# Substitutions in a minibinder against chorismate mutase

The starting design is a 65-residue helical minibinder, and the prediction does not place it reliably on its target, a chorismate mutase from Actinomycetes. All structures and binding effects described here are computed, not measured in a laboratory.

Target sequence: MTGSTGPHQMTDIRDAIDSLDTRIVALIGERQRWVERAATAKRGQDTGAVRAPARVEQVISKVRALAEKADASPEVVEATYRAMIGAFIELELREHSGEGTPGSVPGSAAGSAAEGNPASASA

Starting binder sequence: SEEEKDELYEELLEALWERILKAAKAGNKRKYRKYRSLYFYFLINGSKITIEEVESVLEMLAAED

Here is the predicted structure of the unmutated complex.
């Protein structure tokens, strides 16, 4: 066992991680498209049945439980999901600005229609 | 009182979100950046946020009205 650690083993480890990263990024993209659909559907509704922060916390609770079952750190998974959800919310804010440039604040554009809190959609 | 903290935390995020939208509509860049920074701070650090932090910011927002 101890004699098997070397350049070949490190290369195999890096390849495995790279393969996982490919799958993770594809899943993030798939999740993004579903949350965008949810954001669109929410704009057609003005319901407060589930407040956006409550939905985020429900998702966090669920993924922490999933992490335990997968023998992954709940703390790592929670931090990852909070960052991802936050990034989706930032993306939604930029798209509502009417500009294609990230980080721009929208002017006094007329597109102020009933926008729900994107946290519930991004979760 | 974790239930009390959870309720106030969610209330704070909703209040900050509404202020972000209001600042954006008014073109108030200073307030937009301020409330946006607070919103994402509380969102990112949710499980680490204390009730005292939540109450402090809620009081600040009330004083600004």
């Amino acid at each position: 066992m101890t004699g098997s650690t070397g350049p070949h083993q490190m290369t195999d480890i890096r390849d495995a991680i790279d393969s996982l990263d490919t799958r993770i990024v594809a899943l993030i993209g798939e999740r993004q498209r579903w949350v965008e659909r949810a954001a669109t559907a929410k704009r057609g509704q003005d319901t407060g049945a589930v407040r956006a922060p409550a939905r985020v916390e429900q998702v966090i609770s669920k993924v922490r439980a999933l992490a335990e079952k997968a023998d992954a750190s709940p703390e790592v998974v929670e931090a990852t999901y909070r960052a991802m959800i936050g990034a989706f919310i930032e993306l939604e804010l930029r798209e509502h600005s009417g500009e294609g440039t990230p980080g721009s604040v929208p002017g006094s554009a007329a597109g102020s229609a009933a926008e729900g809190n994107p946290a519930s959609a991004s979760a | 009182s974790e239930e009390e903290k959870d309720e106030l935390y969610e209330e704070l995020l909703e209040a900050l979100w509404e202020r972000i939208l209001k600042a954006a509509k008014a073109g108030n860049k200073r307030k937009y950046r301020k409330y946006r920074s607070l919103y994402f701070y509380f969102l990112i650090n949710g499980s680490k946020i204390t009730i005292e932090e939540v109450e402090s910011v809620l009081e600040m927002l009330a004083a600004e009205d």

Each step modifies the best design so far and is compared with it. Substitutions are always in the binder, and they carry forward only when the design ranks higher.

## 1. Positions 10 and 43

The first step changes E to H at position 10, in helix 1, and L to K at position 43, in helix 2. Neither original residue has contacts we can trust. The variant ranks lower. Its placement is also uncertain, so the structure offers no explanation.

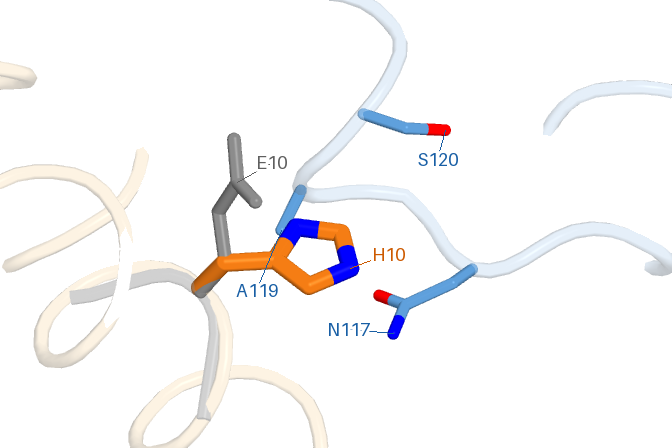
E to H at position 10, with the old binder laid onto the new pose: old side chain gray, new one orange, and target N117, A119 and S120 blue. These views use one predicted model apiece and draw its polar contacts as dashes; a bond that most other predictions lack is treated as absent in the text.

## 2. Positions 36 and 40

Helix 2, still without defined partners, takes R to A at position 36 and F to W at position 40. Predicted affinity falls. No dependable pose emerges, and the lost charge cannot be separated from the larger ring as a cause.

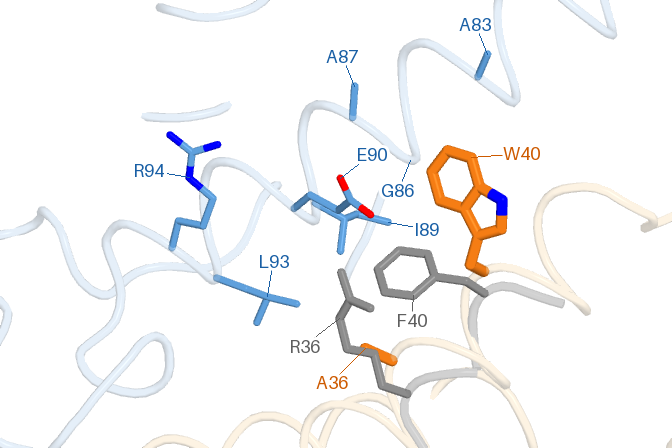
R to A at position 36 and F to W at position 40, with target G86, I89, E90 and L93.

## 3. Position 46

G to Q at position 46 adds a side chain in the loop after helix 2, where contacts are unknown. This is a poorer predicted binder, again without a settled placement. The loop may need glycine's backbone freedom, though that is conjecture.

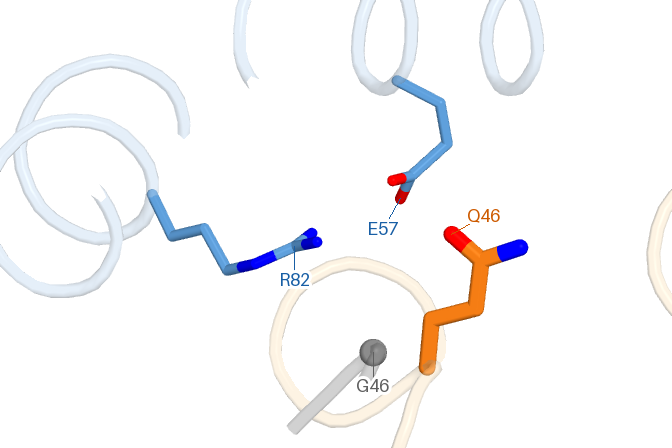
G to Q at position 46, with target E57 and R82.

## 4. Positions 14 and 40

E to W at position 14 in helix 1 comes with F to N at position 40, replacing residues with no assignable partners. The design ranks lower and remains poorly placed. Trading away either an acid or a hydrophobic ring could be responsible.

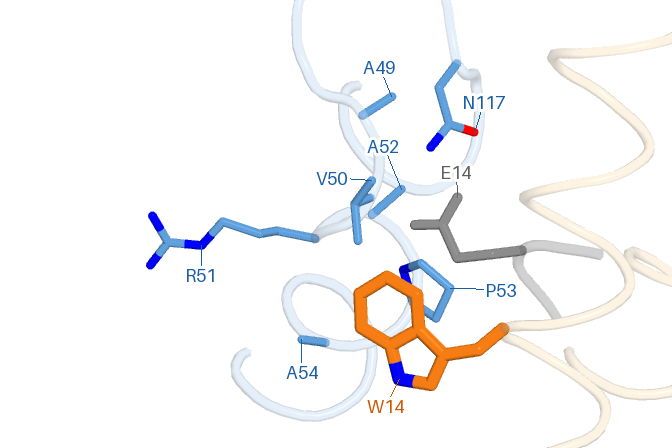
E to W at position 14, with target V50, R51, P53 and N117.

## 5. Position 43

L to F at position 43 puts an aromatic ring in place of a leucine whose contacts are undefined. Predicted affinity is essentially unchanged, and the starting design stays. There is still no reliable interface in which to judge the ring.

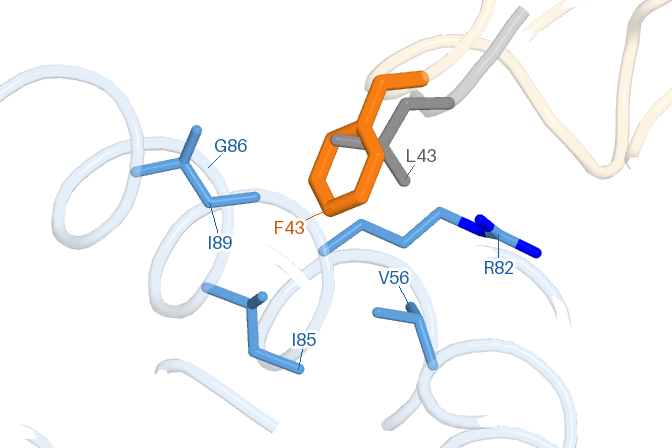
L to F at position 43, with target V56, R82, I85, G86 and I89.

## 6. Positions 9 and 36

Y to K at position 9 in helix 1 is paired with R to A at position 36; neither old residue has established contacts. The pair is predicted to destabilize the complex, whose geometry stays uncertain. Both designs with A36 have now lost ground, but neither isolates it.

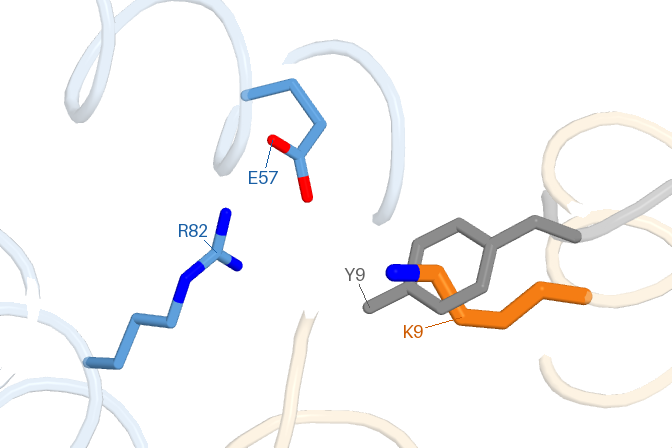
Y to K at position 9, with target E57 and R82.

## 7. Position 13

L to F at position 13 enlarges a hydrophobic helix 1 residue with no known partner. The variant ranks about level and is not kept. The added bulk does not settle the binder's placement.

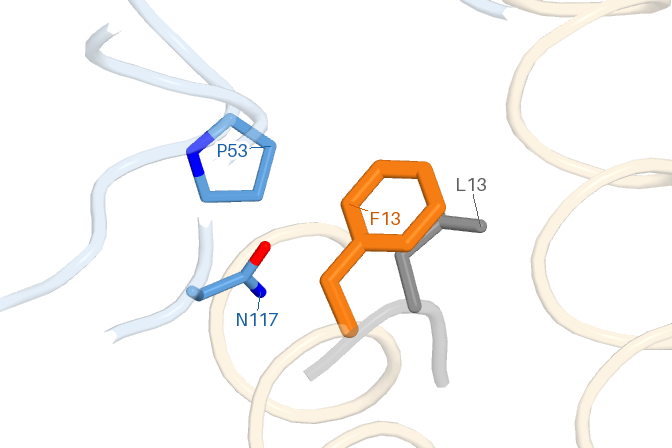
L to F at position 13, with target P53 and N117.

## 8. Positions 10 and 40

E to R at position 10 reverses a charge, while F to N at position 40 removes a ring, both at sites with unresolved contacts. Predicted affinity falls, and the pose is too doubtful to say why. N40 is common to this step and step 4, which only hints at a cause.

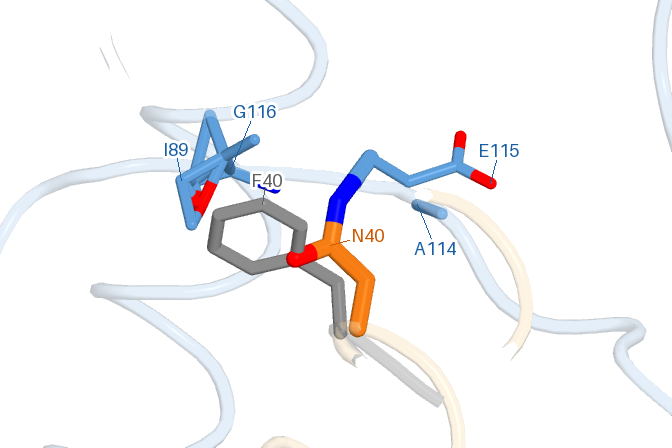
F to N at position 40, with the old binder laid onto the new pose and target I89, A114, E115 and G116 drawn.

## 9. Positions 17 and 36

Next come two conservative substitutions at sites without firm contacts: W to Y at position 17 in helix 1 and R to K at position 36 in helix 2. The variant ranks higher and becomes the best design so far.

Now there is a pose we can read. Binder Y17 rests against target A52 and P53, while binder K36 forms a salt bridge with target E90 and lies against L93. Lysine plausibly suits this spot, offering a charged tip to the acid and a hydrocarbon stem to the leucine. The gain belongs to the pair, however, and both carry forward.

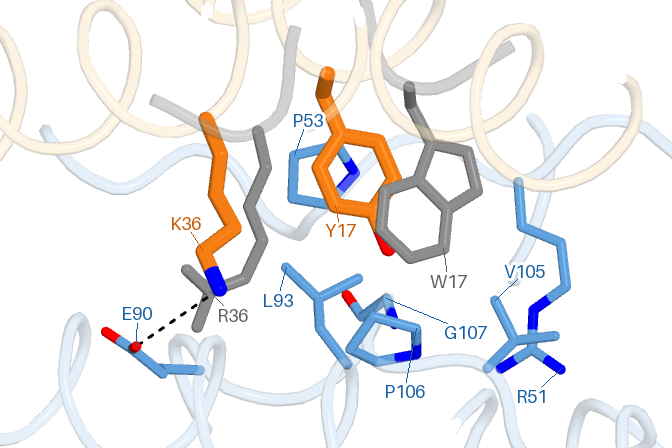
W to Y at position 17 and R to K at position 36, with target R51, P53, E90 and L93.

## 10. Positions 39 and 47

This step makes Y to S at position 39 in helix 2 and S to A at position 47 in the loop. The tyrosine leans on target I89, whereas the old serine only grazes target E78 and R82. Predicted affinity falls sharply, and the binder loses its defined placement. Removing the ring from target I89 seems the likelier cause, although the loop substitution may contribute.

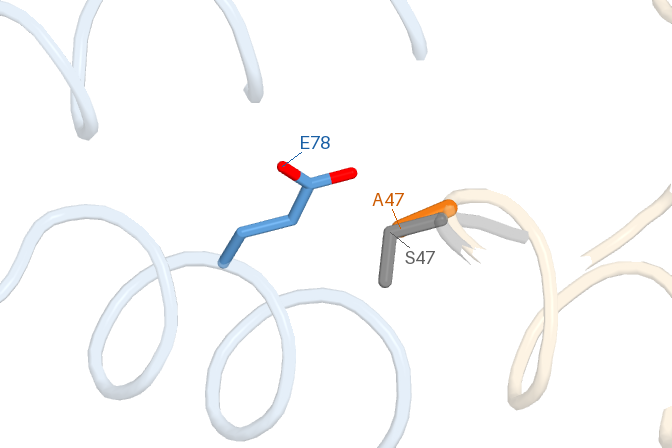
S to A at position 47, with target E78.

## 11. Position 43

L to F at position 43 returns in the new background. Here the leucine touches target V56, and its backbone hydrogen-bonds to target R82. The substitution is predicted to stabilize the complex and is kept.

Binder F43 retains those interactions and spreads across target R82, I85, G86 and I89. The pose shifts, bringing binder E10 and L13 onto target P53. Binder Y9 loses its hydrogen bond to target R82, and binder E10 leaves target E57, shedding both a hydrogen bond and a like-charge approach. Broader packing probably helps, but since the same substitution was neutral in step 5, it seems to need an already seated binder.

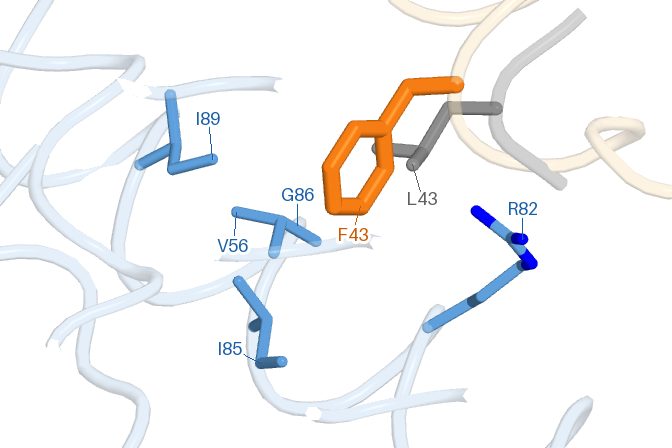
L to F at position 43, with target V56, R82, I85, G86 and I89.

## 12. Positions 10 and 21

Helix 1 receives E to I at position 10 and L to I at position 21. The glutamate sits against target P53 and A54, and the leucine against target H96. The result is a better predicted binder, and both substitutions stay.

Binder I10 covers the same proline and alanine, while I21 only brushes target L93 in this model. A nonpolar side chain should suit that patch better than a carboxylate, which is costly to strip of water. This is the likelier explanation, though position 10 is not tested alone.

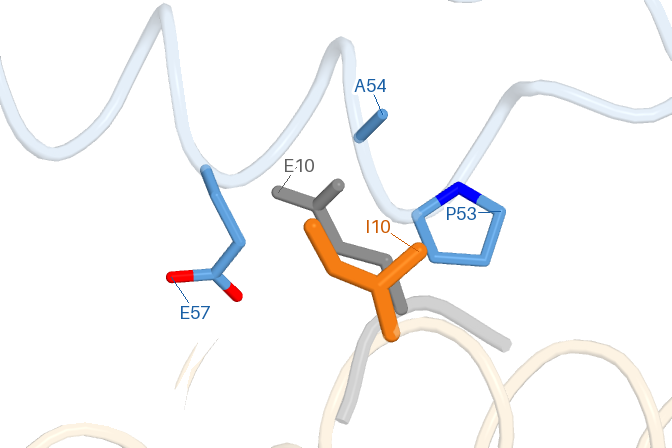
E to I at position 10, with target P53, A54 and E57.

## 13. Position 43

F to H at position 43 replaces the ring lying across target V56, R82, I85, G86 and I89 with a smaller, polar one. Predicted affinity rises, and H43 carries forward.

The histidine keeps the hydrogen bond from its own backbone to target R82, still contacts target I85, and adds hydrogen bonds to the backbone of target R82 and G86. These directional interactions apparently outweigh the lost hydrophobic contact. Binder K36 also no longer sits close to the like charge of target R94, which may help.

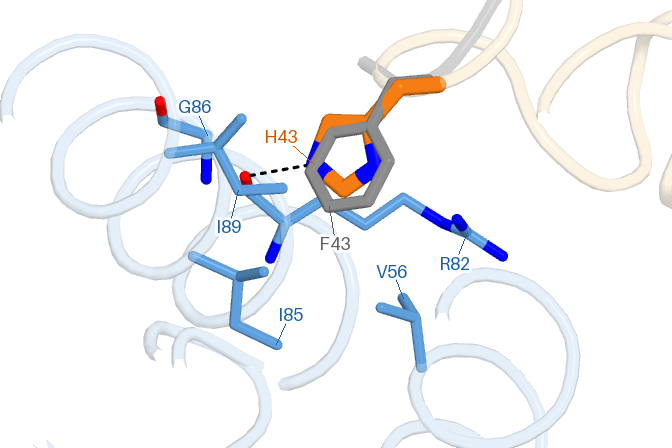
F to H at position 43, with target V56, R82, I85, G86 and I89.

## 14. Positions 14 and 47

E to V at position 14 is combined with S to E at position 47. Binder E14 lies against target R51 and P53 and makes a salt bridge with the arginine; binder S47 skims target E78 and R82. The design ranks lower and is dropped.

The valine touches target V50 and P53 but cannot replace the salt bridge, and the new glutamate sits near target E78. Both changes look electrostatically unfavorable, and either could account for the loss.

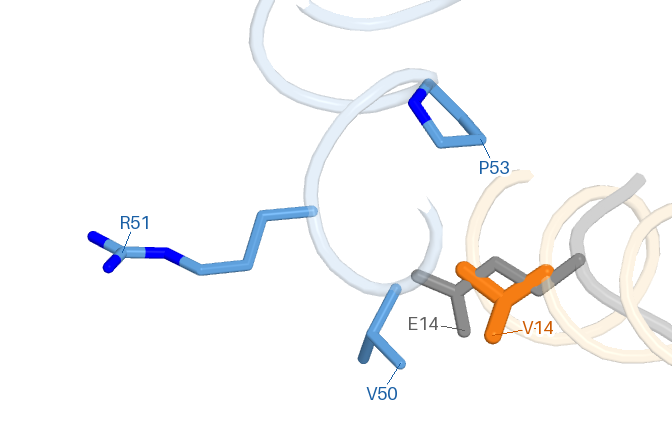
E to V at position 14, with target V50, R51 and P53.

## 15. Positions 40 and 44

Helix 2 takes F to M at position 40 and I to L at position 44. The phenylalanine covers target G86, I89, E90 and L93, and the isoleucine meets target R82. The pair is predicted to stabilize the complex and joins the best design so far.

Binder M40 keeps target G86, I89 and E90, and binder L44 still meets target R82, so the contacts do not explain the gain. Methionine's flexibility or leucine's greater preference for helices might contribute.

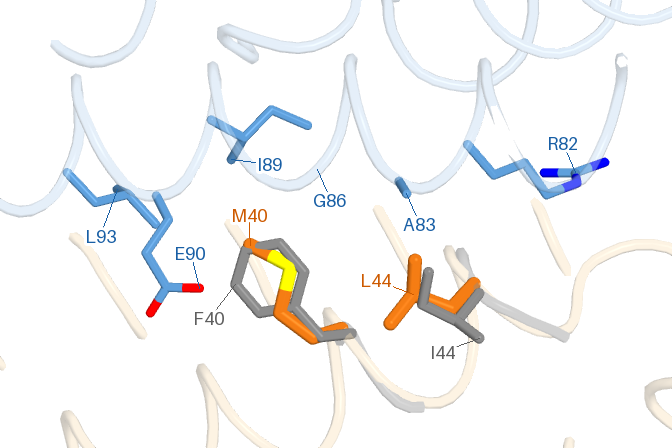
F to M at position 40 and I to L at position 44, with target R82, G86, I89, E90 and L93.

## 16. Positions 17 and 43

Y to L at position 17 accompanies H to F at position 43. By now the tyrosine contacts target L93, N117 and P118, and the histidine hydrogen-bonds to the backbone of target R82 and G86. This is a much poorer predicted binder.

Binder L17 scarcely reaches target L93, and binder F43 regains target V56 but lacks the histidine's side-chain hydrogen bonds. The pose moves, separating binder I10 from target P53 and breaking the salt bridge from binder E14 to target R51. Step 13 suggests that the phenylalanine explains part of the loss; removing the tyrosine may add to it.

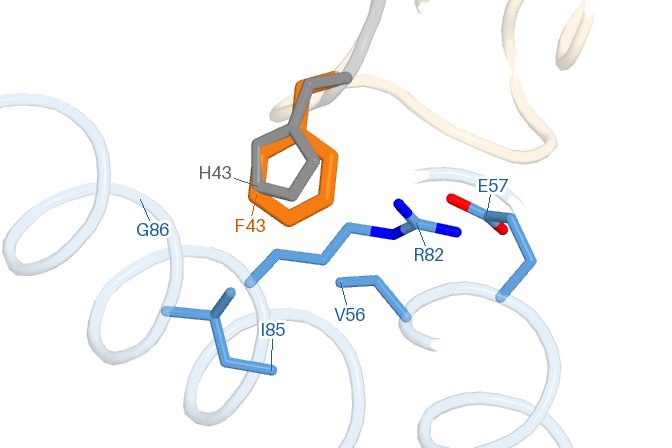
H to F at position 43, with target V56, E57, R82, I85 and G86.

## 17. Positions 10 and 44

Here we have I to E at position 10 and L to E at position 44. The isoleucine nestles against target R51, P53 and A54, and the leucine against target R82. Predicted affinity falls steeply, and no reliable pose survives. Although each site has a target arginine nearby, nonpolar contact seems to matter more than an opposite charge at one or both.

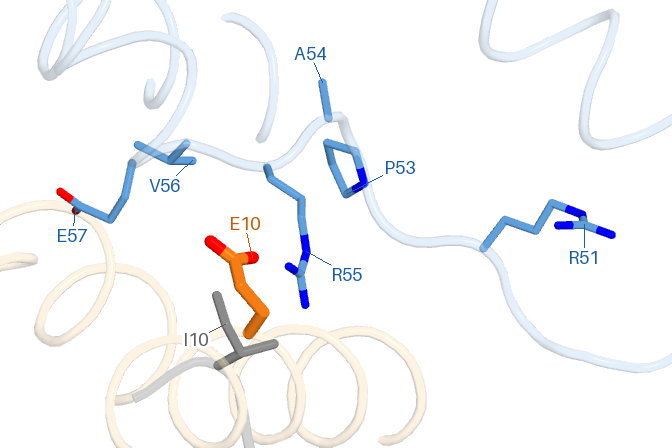
I to E at position 10, with target R51, P53, A54 and E57.

## 18. Positions 36 and 40

K to Y at position 36 comes with M to N at position 40. The lysine pairs with target E90 and touches L93, while the methionine spans target G86, I89 and E90. The variant ranks far lower.

Binder Y36 still touches target E90 and L93 but makes no salt bridge, and binder N40 finds no consistent partner. As the pose shifts, binder Y17 leaves target L93 and hydrogen-bonds to target N117. Losing the charge pair and the neighboring packing together probably loosens helix 2.

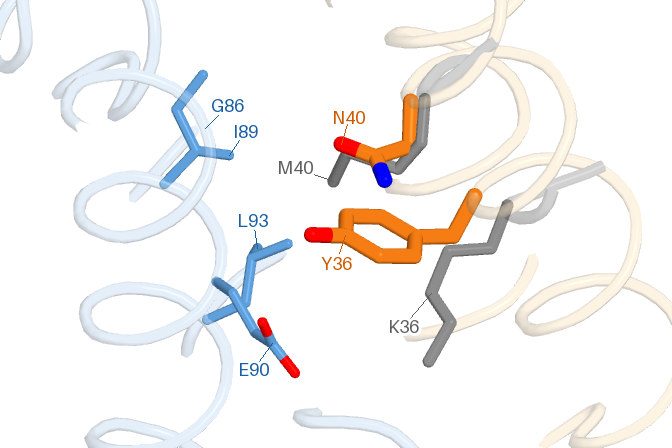
K to Y at position 36 and M to N at position 40, with target G86, I89, E90 and L93.

## 19. Position 43

H to Y at position 43 exchanges one polar ring for another. The histidine sits against target R82 and I85 and hydrogen-bonds to the target backbone at R82 and G86. The substitution is predicted to destabilize the complex severely.

Binder Y43 touches target V56 and I89 with none of those hydrogen bonds. The binder shifts, so that its Y9, I10 and E14 lose packing against target E57, A54 and R51, respectively. Since phenylalanine is accommodated in step 11, the likely difficulty is the extra hydroxyl, which reaches too far to reproduce histidine's geometry.

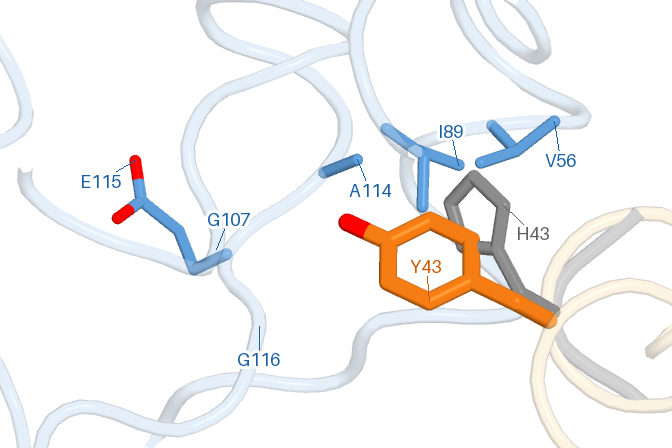
H to Y at position 43, with the old binder laid onto the new pose and target V56, I89, G107 and E115 drawn.

## The final design and what the target wants

The best design overall comes from step 15. It ranks far above the start, has a confidently predicted interface, and carries the new residues I10, Y17, I21, K36, M40, H43 and L44.

Final binder sequence: SEEEKDELYIELLEALYERIIKAAKAGNKRKYRKYKSLYMYFHLNGSKITIEEVESVLEMLAAED

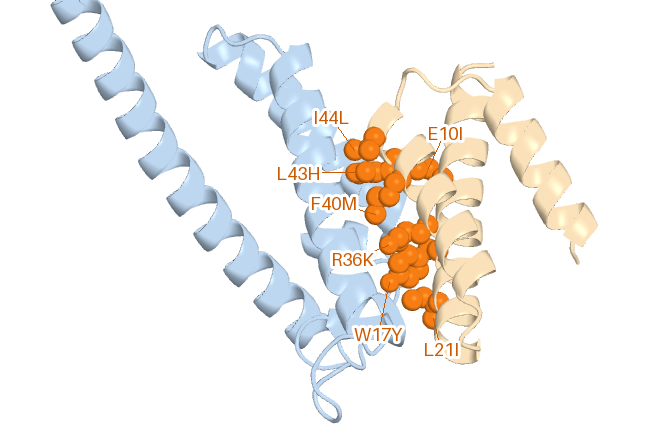
The whole final complex, with the target pale blue, the binder pale orange and side chains that differ from the start as orange spheres.

The predictions favor a binder that lays helix 2 along the target helix from R82 to S97. The clearest preference, supported by single substitutions, is histidine at position 43, a compact ring that hydrogen-bonds to the target backbone. Around it, the favored binder has a hydrophobic L44 against target R82, Y39 and M40 against target I89, and a positive K36 paired with target E90.

On helix 1, the predictions favor nonpolar I10 and L13 over target P53, acidic E7 and E14 paired with target R51, and an aromatic Y17 reaching target L93, N117 and P118. Outside position 43, these preferences rest on paired substitutions or modelled contacts alone, so they are less certain.

The predictions argue against tyrosine at position 43 and, more tentatively, against small polar residues at 39 or 40, charges at 10 or 44, an acid at 47 beside target E78, and giving up the salt bridges at 14 or 36.